Client: How does a small helical protein grip a surface that mixes greasy and aromatic side chains with polar and charged ones, many of them on loops? My target is a YkgJ family cysteine cluster protein from Euryarchaeota, possibly a single domain of it.

The target sequence is: MACRCCQCGSCCSNMRNVHTVIEERGNYTFVVYNAYSGDVKEVRVDPDKIALFEDASSIAELPDACPFLRFETPGDSPAPSHGNVAFDGKKGKAWCTVHLTRPEICRDYCCWRLLILDPQGRRAGRVMYQTTFLPDTDELGRLWEEVQPTLNGLSGTEWDDAVISCLTAAGYRVRR

The starting minibinder, 79 residues long, is: LRRELYRIKQHKRKVALLMMHLLHKNSRQNSPDLIELVEEAIREYPIDDEVVYDIMDILDEYDTPEEIMRAIREYLASR

Predicted complex (target, then binder):
Amino acid sequence: MACRCCQCGSCCSNMRNVHTVIEERGNYTFVVYNAYSGDVKEVRVDPDKIALFEDASSIAELPDACPFLRFETPGDSPAPSHGNVAFDGKKGKAWCTVHLTRPEICRDYCCWRLLILDPQGRRAGRVMYQTTFLPDTDELGRLWEEVQPTLNGLSGTEWDDAVISCLTAAGYRVRR
Amino acid sequence: LRRELYRIKQHKRKVALLMMHLLHKNSRQNSPDLIELVEEAIREYPIDDEVVYDIMDILDEYDTPEEIMRAIREYLASR
């Protein structure tokens, strides 16, 4: 099952050579080349994101960003969490402006900051941003409800270490 | 011939996924040497899914670019 995007923009900010625009066909339609797969794909800016796409200022300082990545102004939508990109006050929610027609590899890629495996080695959930916990199983979700209050006041490495300790004690494995 | 082309296509898809993961993981540490090392390894071992999977495992096992590059170099030397 494809992972839900958290709209933090972290992975899309670092897509050097993954998507190169090799042709502009007009009417917000582009041909992109993936240097690693060799794939060529036609993409079109989503109709409801044309204005967002036209203002590239939100990625101006990100030379490796996917050309179709855009960020809202901070505060215009609920932030997904305390991600480095979204939380520092410079950027809001991230959007893929070609989401409807995006290349298959972008549908298949599933990123994490911490990957959580059950005792059988099956994927059980992940952590995104600084503290966004995304369980894939009801069992892990219930455990999180018990663990989350014990993490109050922790951040950064301390938060990560505490989460890893709690999940390991419950029989999960966590990959960084 | 069609089966072989399909296998080549699937390999290159796996390479693309590896590179997306590497670029994301490496983004916090800005290590162009690591990216270059992995790109060179993929070119040296074309159509070798085992190399792709083993490098992915190394990326997951270690945290710093220095540790990862050392492990990749040792892995490649042993092949």

Consultant: It has to cover the nonpolar groups snugly while leaving the polar ones either a partner or access to water. All the structures and binding outcomes we discuss are computed predictions, and none is an experimental measurement.

At the start, the binder's second helix makes most of the contacts. Its A16, L17, M19 and M20 lie against a patch formed by target M15, V18, Y36, I105 and Y109. Around them, binder R13 forms a salt bridge with target D108, while binder H24, S27 and E39 hydrogen-bond to target S10, N14 and Y36, respectively. We compare each variant with the parent, meaning the best design up to that point.

Client: What happens with K12N+L17F+H21M+E39L?

Consultant: This variant is predicted to bind worse, so the parent stays. In helix 2, binder N12 still touches target S37, and M21 still touches target W112. However, binder F17 reaches only target Y109, where leucine also reaches I105 and D108. In helix 3, binder L39 cannot make glutamate's hydrogen bond to target Y36 and loses that contact altogether. Either loss could matter, but four substitutions and a shifted pose prevent assigning blame.

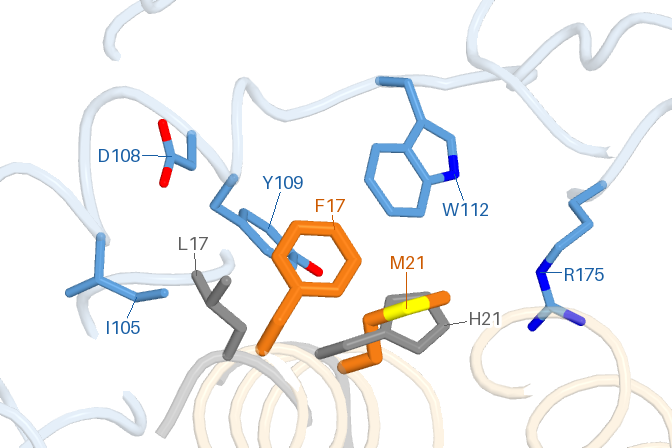
L17F+H21M near target I105, D108, Y109 and W112, with old side chains in gray, new ones in orange and target residues in blue. Throughout, dashed lines are the polar contacts of just the one model drawn; the text goes by what most predictions agree on, which may be fewer bonds.

Client: How does E4Q fare?

Consultant: It comes out behind in the prediction and is dropped. The substitution removes a negative charge from helix 1, where neither side chain makes a lasting contact with the target. Elsewhere, binder E39 loses its hydrogen bond to target Y36, while binder Y53 gains packing against target W112, L115 and R175. The contacts at position 4 don't explain the result.

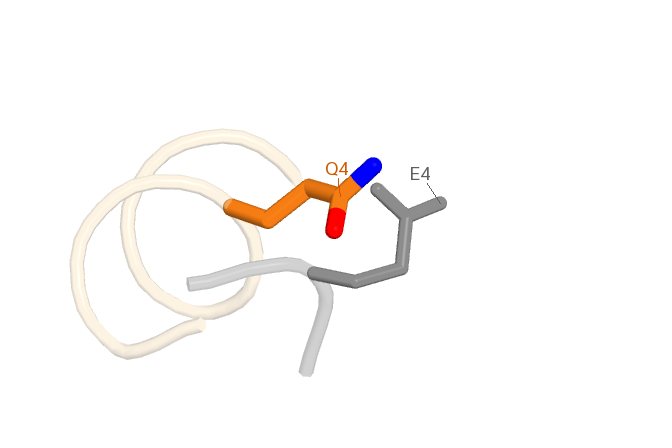
E4Q on the binder, with no target residue close enough to draw.

Client: And S27N?

Consultant: Predicted binding is about the same, and the parent keeps its serine. This helix 2 residue both touches and hydrogen-bonds to target N14. Asparagine keeps the touch without the bond, which suggests that this bond contributes little. That is plausible wherever water can serve as an alternative partner.

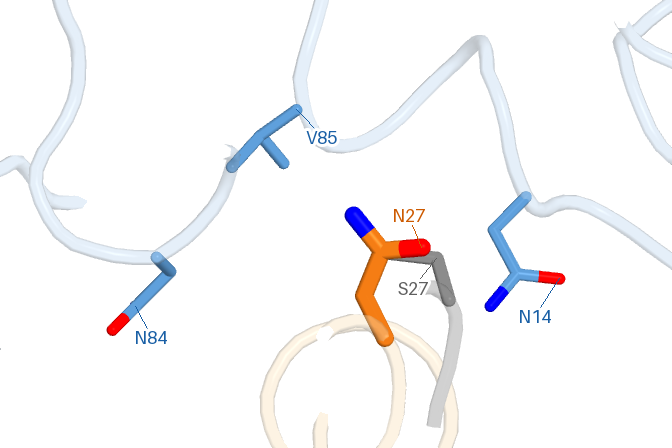
S27N beside target N14, N84 and V85.

Client: What about M19L?

Consultant: It is predicted to bind far more weakly and is set aside. Binder M19, in helix 2, rests against the ring of target Y36. With leucine, the binder cannot be placed reliably on the target, so there are no new contacts to inspect. Both residues are hydrophobic, but methionine is longer, unbranched and flexible, and its sulfur can interact favorably with aromatic rings. I infer that reach and shape matter here.

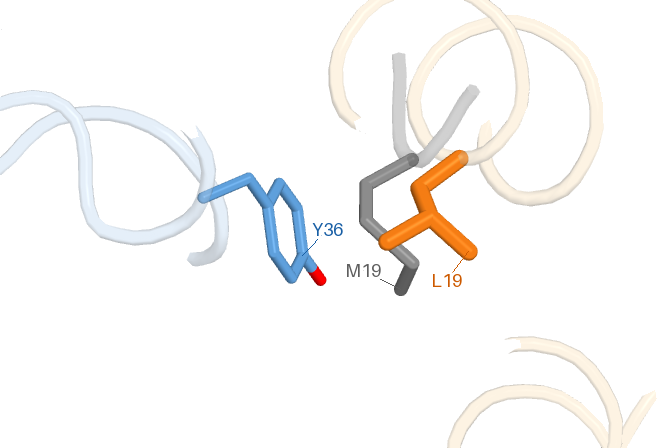
M19L next to target Y36.

Client: What does K12R+M19Q+E39Q do?

Consultant: It comes out far behind in the prediction, again without a trustworthy pose, and the parent stands. In the parent, K12 touches target S37, while M19 and E39 both engage target Y36. Glutamine at 19 has roughly methionine's length but a polar tip, and at 39 it removes the charge from a hydrogen-bond acceptor. Disturbed packing around target Y36 would fit the M19L result, although these substitutions cannot be separated.

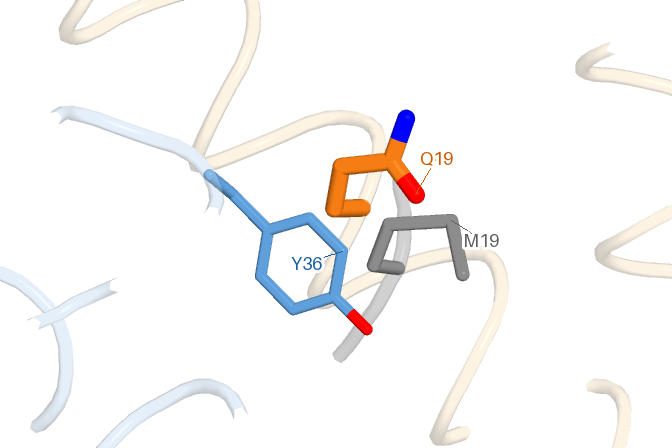
M19Q shown with target Y36.

Client: How about Q29M?

Consultant: This one is predicted to bind better and becomes the parent. Position 29 lies in the binder's helix 2, and neither residue holds a contact with the target there. Methionine generally suits helices, so an effect within the binder is conceivable, but the interface offers no explanation.

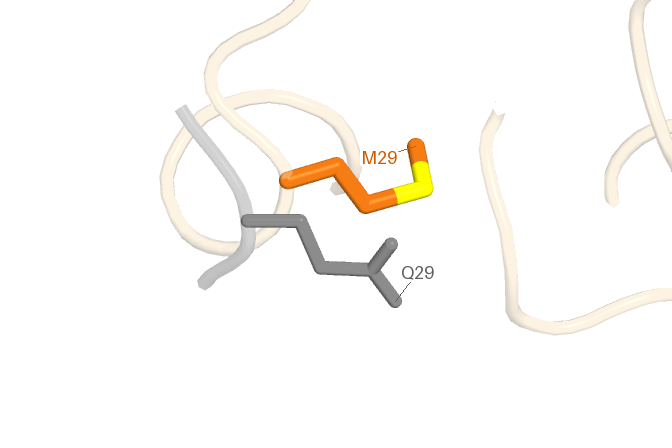
Q29M, with no target residue near enough to appear.

Client: What comes of E4Q+L23Y+D33E+I47G?

Consultant: The variant is predicted to bind more tightly, so all four substitutions join Q29M in the parent. In helix 2, binder L23 only grazes target N14 and V18. Tyrosine there packs against target N17, V18 and Y36 and hydrogen-bonds to Y36. A ring tipped with a hydroxyl suits such a partly polar surface. Binder H24 also gains a hydrogen bond to target Y109, and binder A16 leaves target I105 to sit against Y36 and S37.

The other substitutions, in helix 1, helix 3 and a loop, make no persistent target contact. L23Y is therefore the most visible candidate, but no variant isolates it. Notice that E4Q is carried along despite being unfavorable alone in the earlier parent.

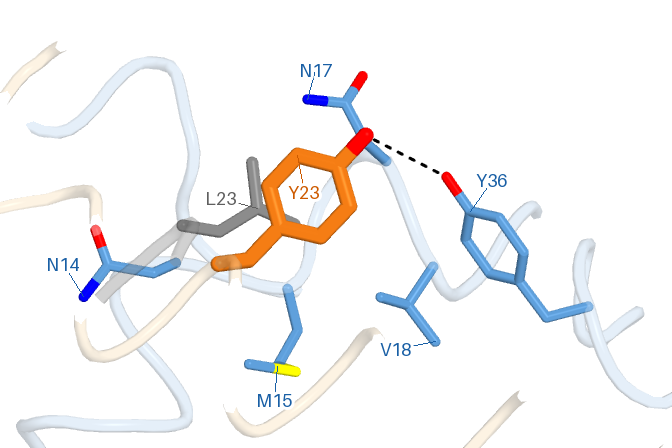
L23Y among target N14, M15, N17, V18 and Y36.

Client: What about A16L+L17Y+M29Y?

Consultant: It is predicted to bind far worse, and none of these helix 2 substitutions is kept. Binder L16 adds target N34 and I105 to alanine's contacts. Binder Y17 keeps target I105 and Y109 but loses D108, and Y29 stays off the interface. Binder R13 gains a salt bridge to target E104, yet binder H24 loses its packing against target S10 and its bond to Y109. Extra bulk may be changing how the helix sits, so that new contacts in one place cost others farther along.

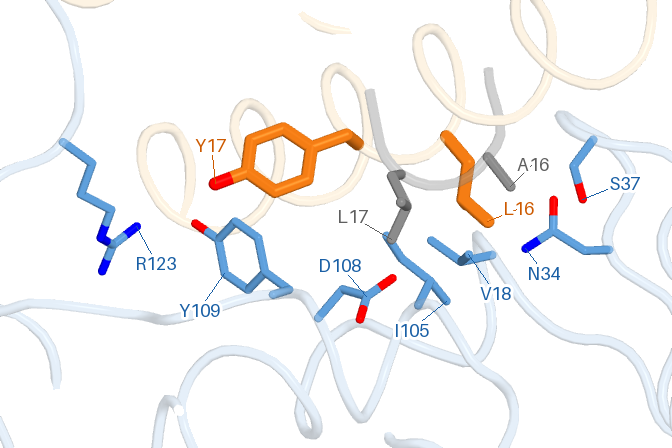
A16L+L17Y with target N34, S37, I105, D108 and Y109.

Client: And A16M alone?

Consultant: That variant comes out far behind in the prediction, so alanine stays. Methionine contacts target N34 and I105 in place of Y36 and S37. Along the helix, binder L17 loses target D108, and binder H21 and H24 lose their respective packing and hydrogen bond with target Y109. A new bond from H24 to the backbone of target W112 apparently doesn't compensate. This single substitution suggests that position 16 needs a small side chain to let the helix lie close, which also fits the variant containing A16L.

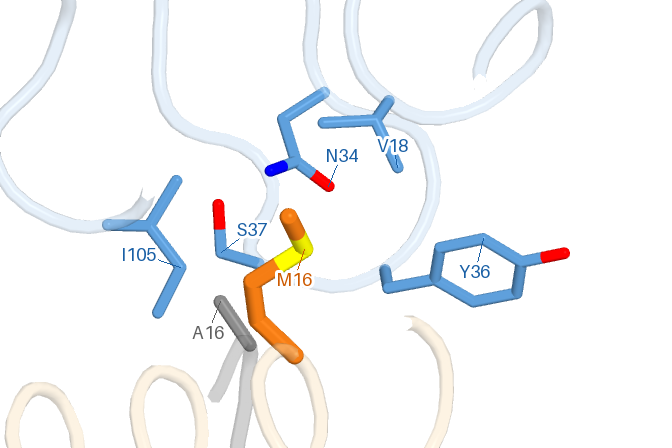
A16M amid target V18, N34, Y36, S37 and I105.

Client: How does H21Q+H24K+D60E compare?

Consultant: It is predicted to bind more weakly, leaving the parent unchanged. In helix 2, binder H21 lies against target Y109 and W112, which glutamine merely brushes. Binder K24 touches target C11 and V85 but lacks histidine's hydrogen bonds to target S10 and Y109. In helix 4, binder D60 has a salt bridge to target R123, packing with L115 and a backbone hydrogen bond to R175; E60 trades these for contact with target W112. Histidine's compact ring may suit these aromatic and hydroxyl neighbors better than a flexible chain does, but all three positions give something up.

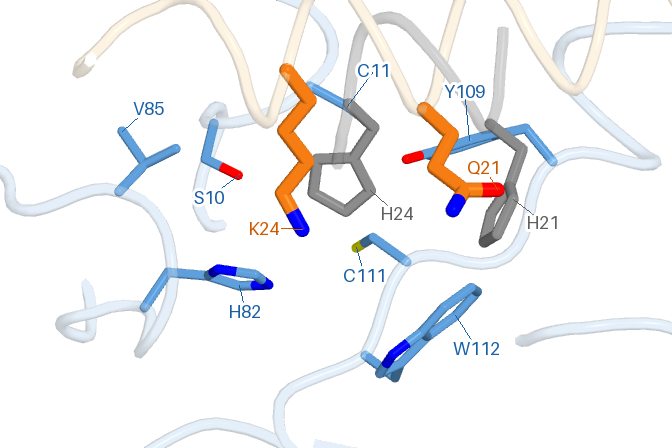
H21Q+H24K near target S10, C11, V85, Y109 and W112.

Client: What happens with M19L+Y23F+H24K?

Consultant: The prediction puts it far behind, and it is discarded. No dependable pose emerges, so I can reason only from the parent's helix 2 contacts. Phenylalanine lacks the hydroxyl that lets binder Y23 bond to target Y36, and lysine replaces the histidine that bonds to target S10 and Y109. M19L alone causes a large predicted loss in an earlier parent and could suffice here, so we learn little about the other two.

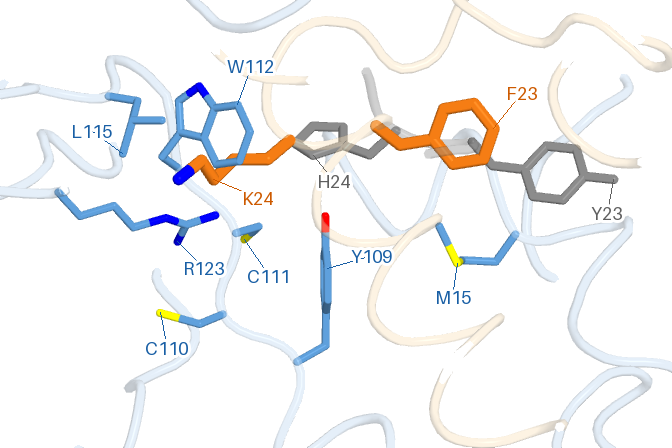
Y23F+H24K, with the variant laid onto the parent's pose, shown with target M15, Y109, C110, C111 and W112.

Client: And R7K+E50D+R70E?

Consultant: It comes out about level in the prediction and isn't adopted. These binder positions, in helices 1, 4 and 5, have no stable target contact before or after. Other contacts rearrange: for example, binder D57 gains a salt bridge to target R175, while binder H24 loses its bond to target Y109. The changes may offset each other, or each may matter little.

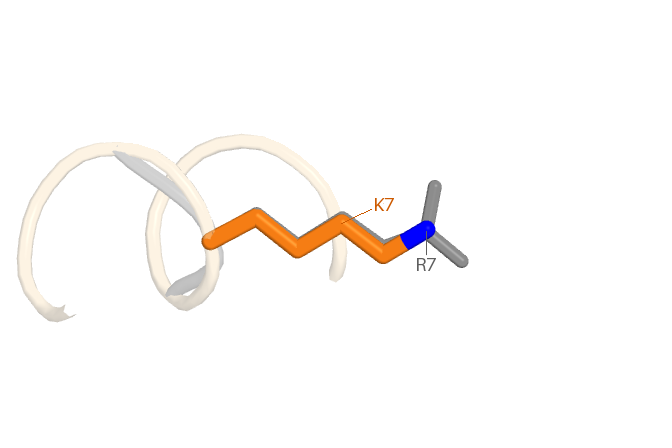
R7K, with the parent laid onto the variant's pose and no target residue close enough to draw.

Client: What does L17M do?

Consultant: It is predicted to bind about as well as the parent, which keeps leucine. Methionine at this helix 2 position covers the same target residues, I105, D108 and Y109. Among the changes elsewhere, binder R13 switches its salt bridge from target D108 to D39. Leucine and methionine thus seem interchangeable at 17, unlike at 19: whether a substitution is conservative depends on its surroundings.

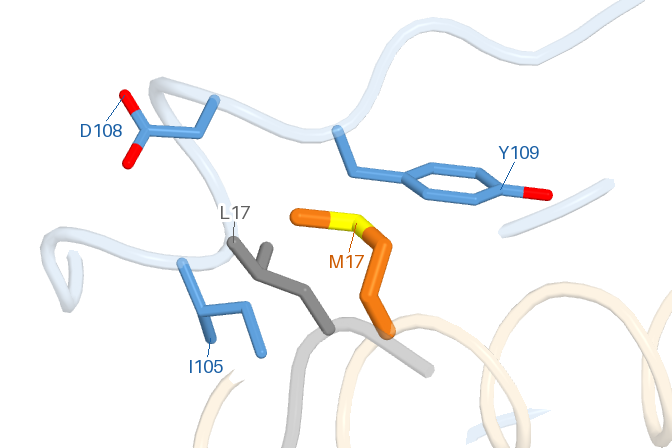
L17M against target I105, D108 and Y109.

Client: How about L17I+S27E+E39R?

Consultant: This variant is predicted to bind worse and isn't carried forward. Binder I17 touches only target I105, perhaps because branching near the backbone changes its reach. Binder E27 hydrogen-bonds to target N14, where the parent's serine bonds to target N84. Binder R39 still bonds to target Y36 but no longer packs against it, and binder Y23 loses that tyrosine entirely. New salt bridges from binder K9 and R13 to target D39 don't rescue the variant. Poorer packing is a reasonable explanation, though I can't pin it on one substitution.

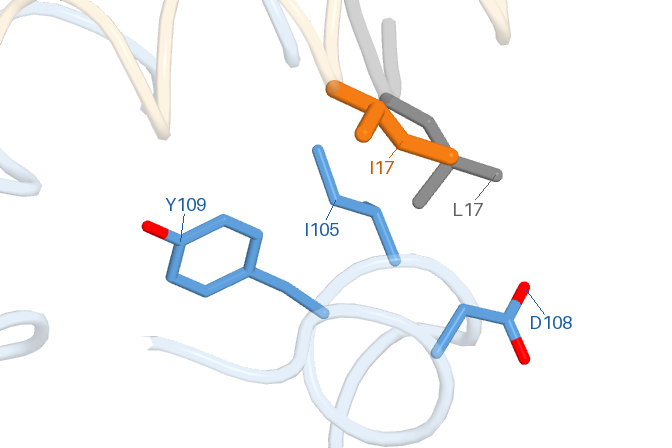
L17I beside target I105, D108 and Y109.

Client: What about Q10N+M56F+D57E?

Consultant: It comes out ahead in the prediction and becomes the parent. Binder position 10 is in a loop, and 56 and 57 are in helix 4. Of the old side chains, only M56 even skims the target, at R123, and none of the new ones holds a contact. The pose shifts, however. Binder I8 meets target D108, binder R13 moves from target D108 to D39, binder A16 moves from target Y36 to I105, and binder H21 leaves target Y109. The benefit may be indirect, and the contacts don't reveal which substitution supplies it.

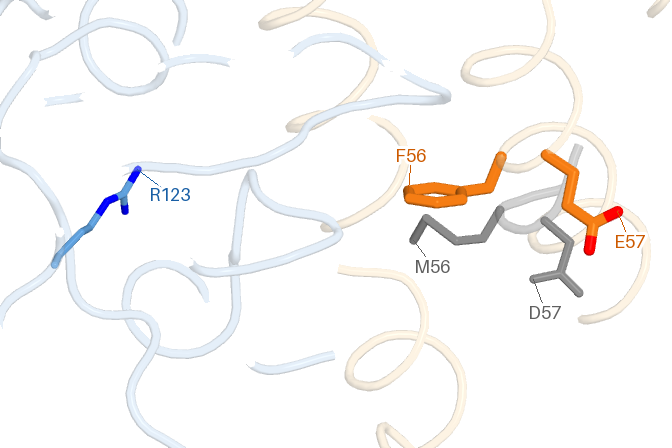
M56F+D57E shown with target R123.

Client: Which design is best overall?

Consultant: That latest parent, which is predicted to bind far better than the starting design and has a confidently modelled interface. It carries E4Q+Q10N+L23Y+Q29M+D33E+I47G+M56F+D57E.

Its sequence is: LRRQLYRIKNHKRKVALLMMHLYHKNSRMNSPELIELVEEAIREYPGDDEVVYDIFEILDEYDTPEEIMRAIREYLASR

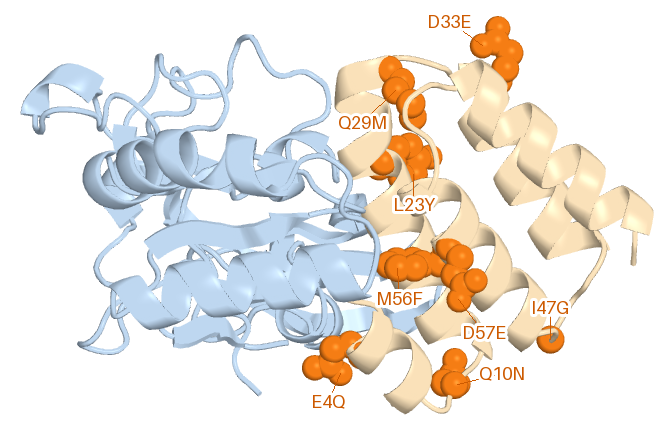
The whole final complex, with the target in pale blue, the binder in pale orange and the side chains that differ from the start as orange spheres.

Client: So what does this target want from a binder?

Consultant: The predictions favor a helix with a closely fitted nonpolar face. On the binder, that means a small alanine at 16, leucine or methionine at 17 to span target I105, D108 and Y109, and methionine at 19 against target Y36. Binder M20 covers target M15, V18, I105 and Y109, although no variant tests it.

Around that face, the favored design uses side chains that both pack and hydrogen-bond: binder Y23 and E39 at target Y36, and binder H24 among target S10, C11 and Y109. Their support comes from combined substitutions, so it is less certain. Binder R13 offers a positive charge to a target aspartate, and position 27 accepts serine or asparagine.

The predictions argue most clearly against bulk at 16 and leucine at 19. More tentatively, they disfavor a polar residue at 19, aromatic residues or isoleucine at 17, lysine at 24, and substitutions that loosen the binder's packing around target Y36.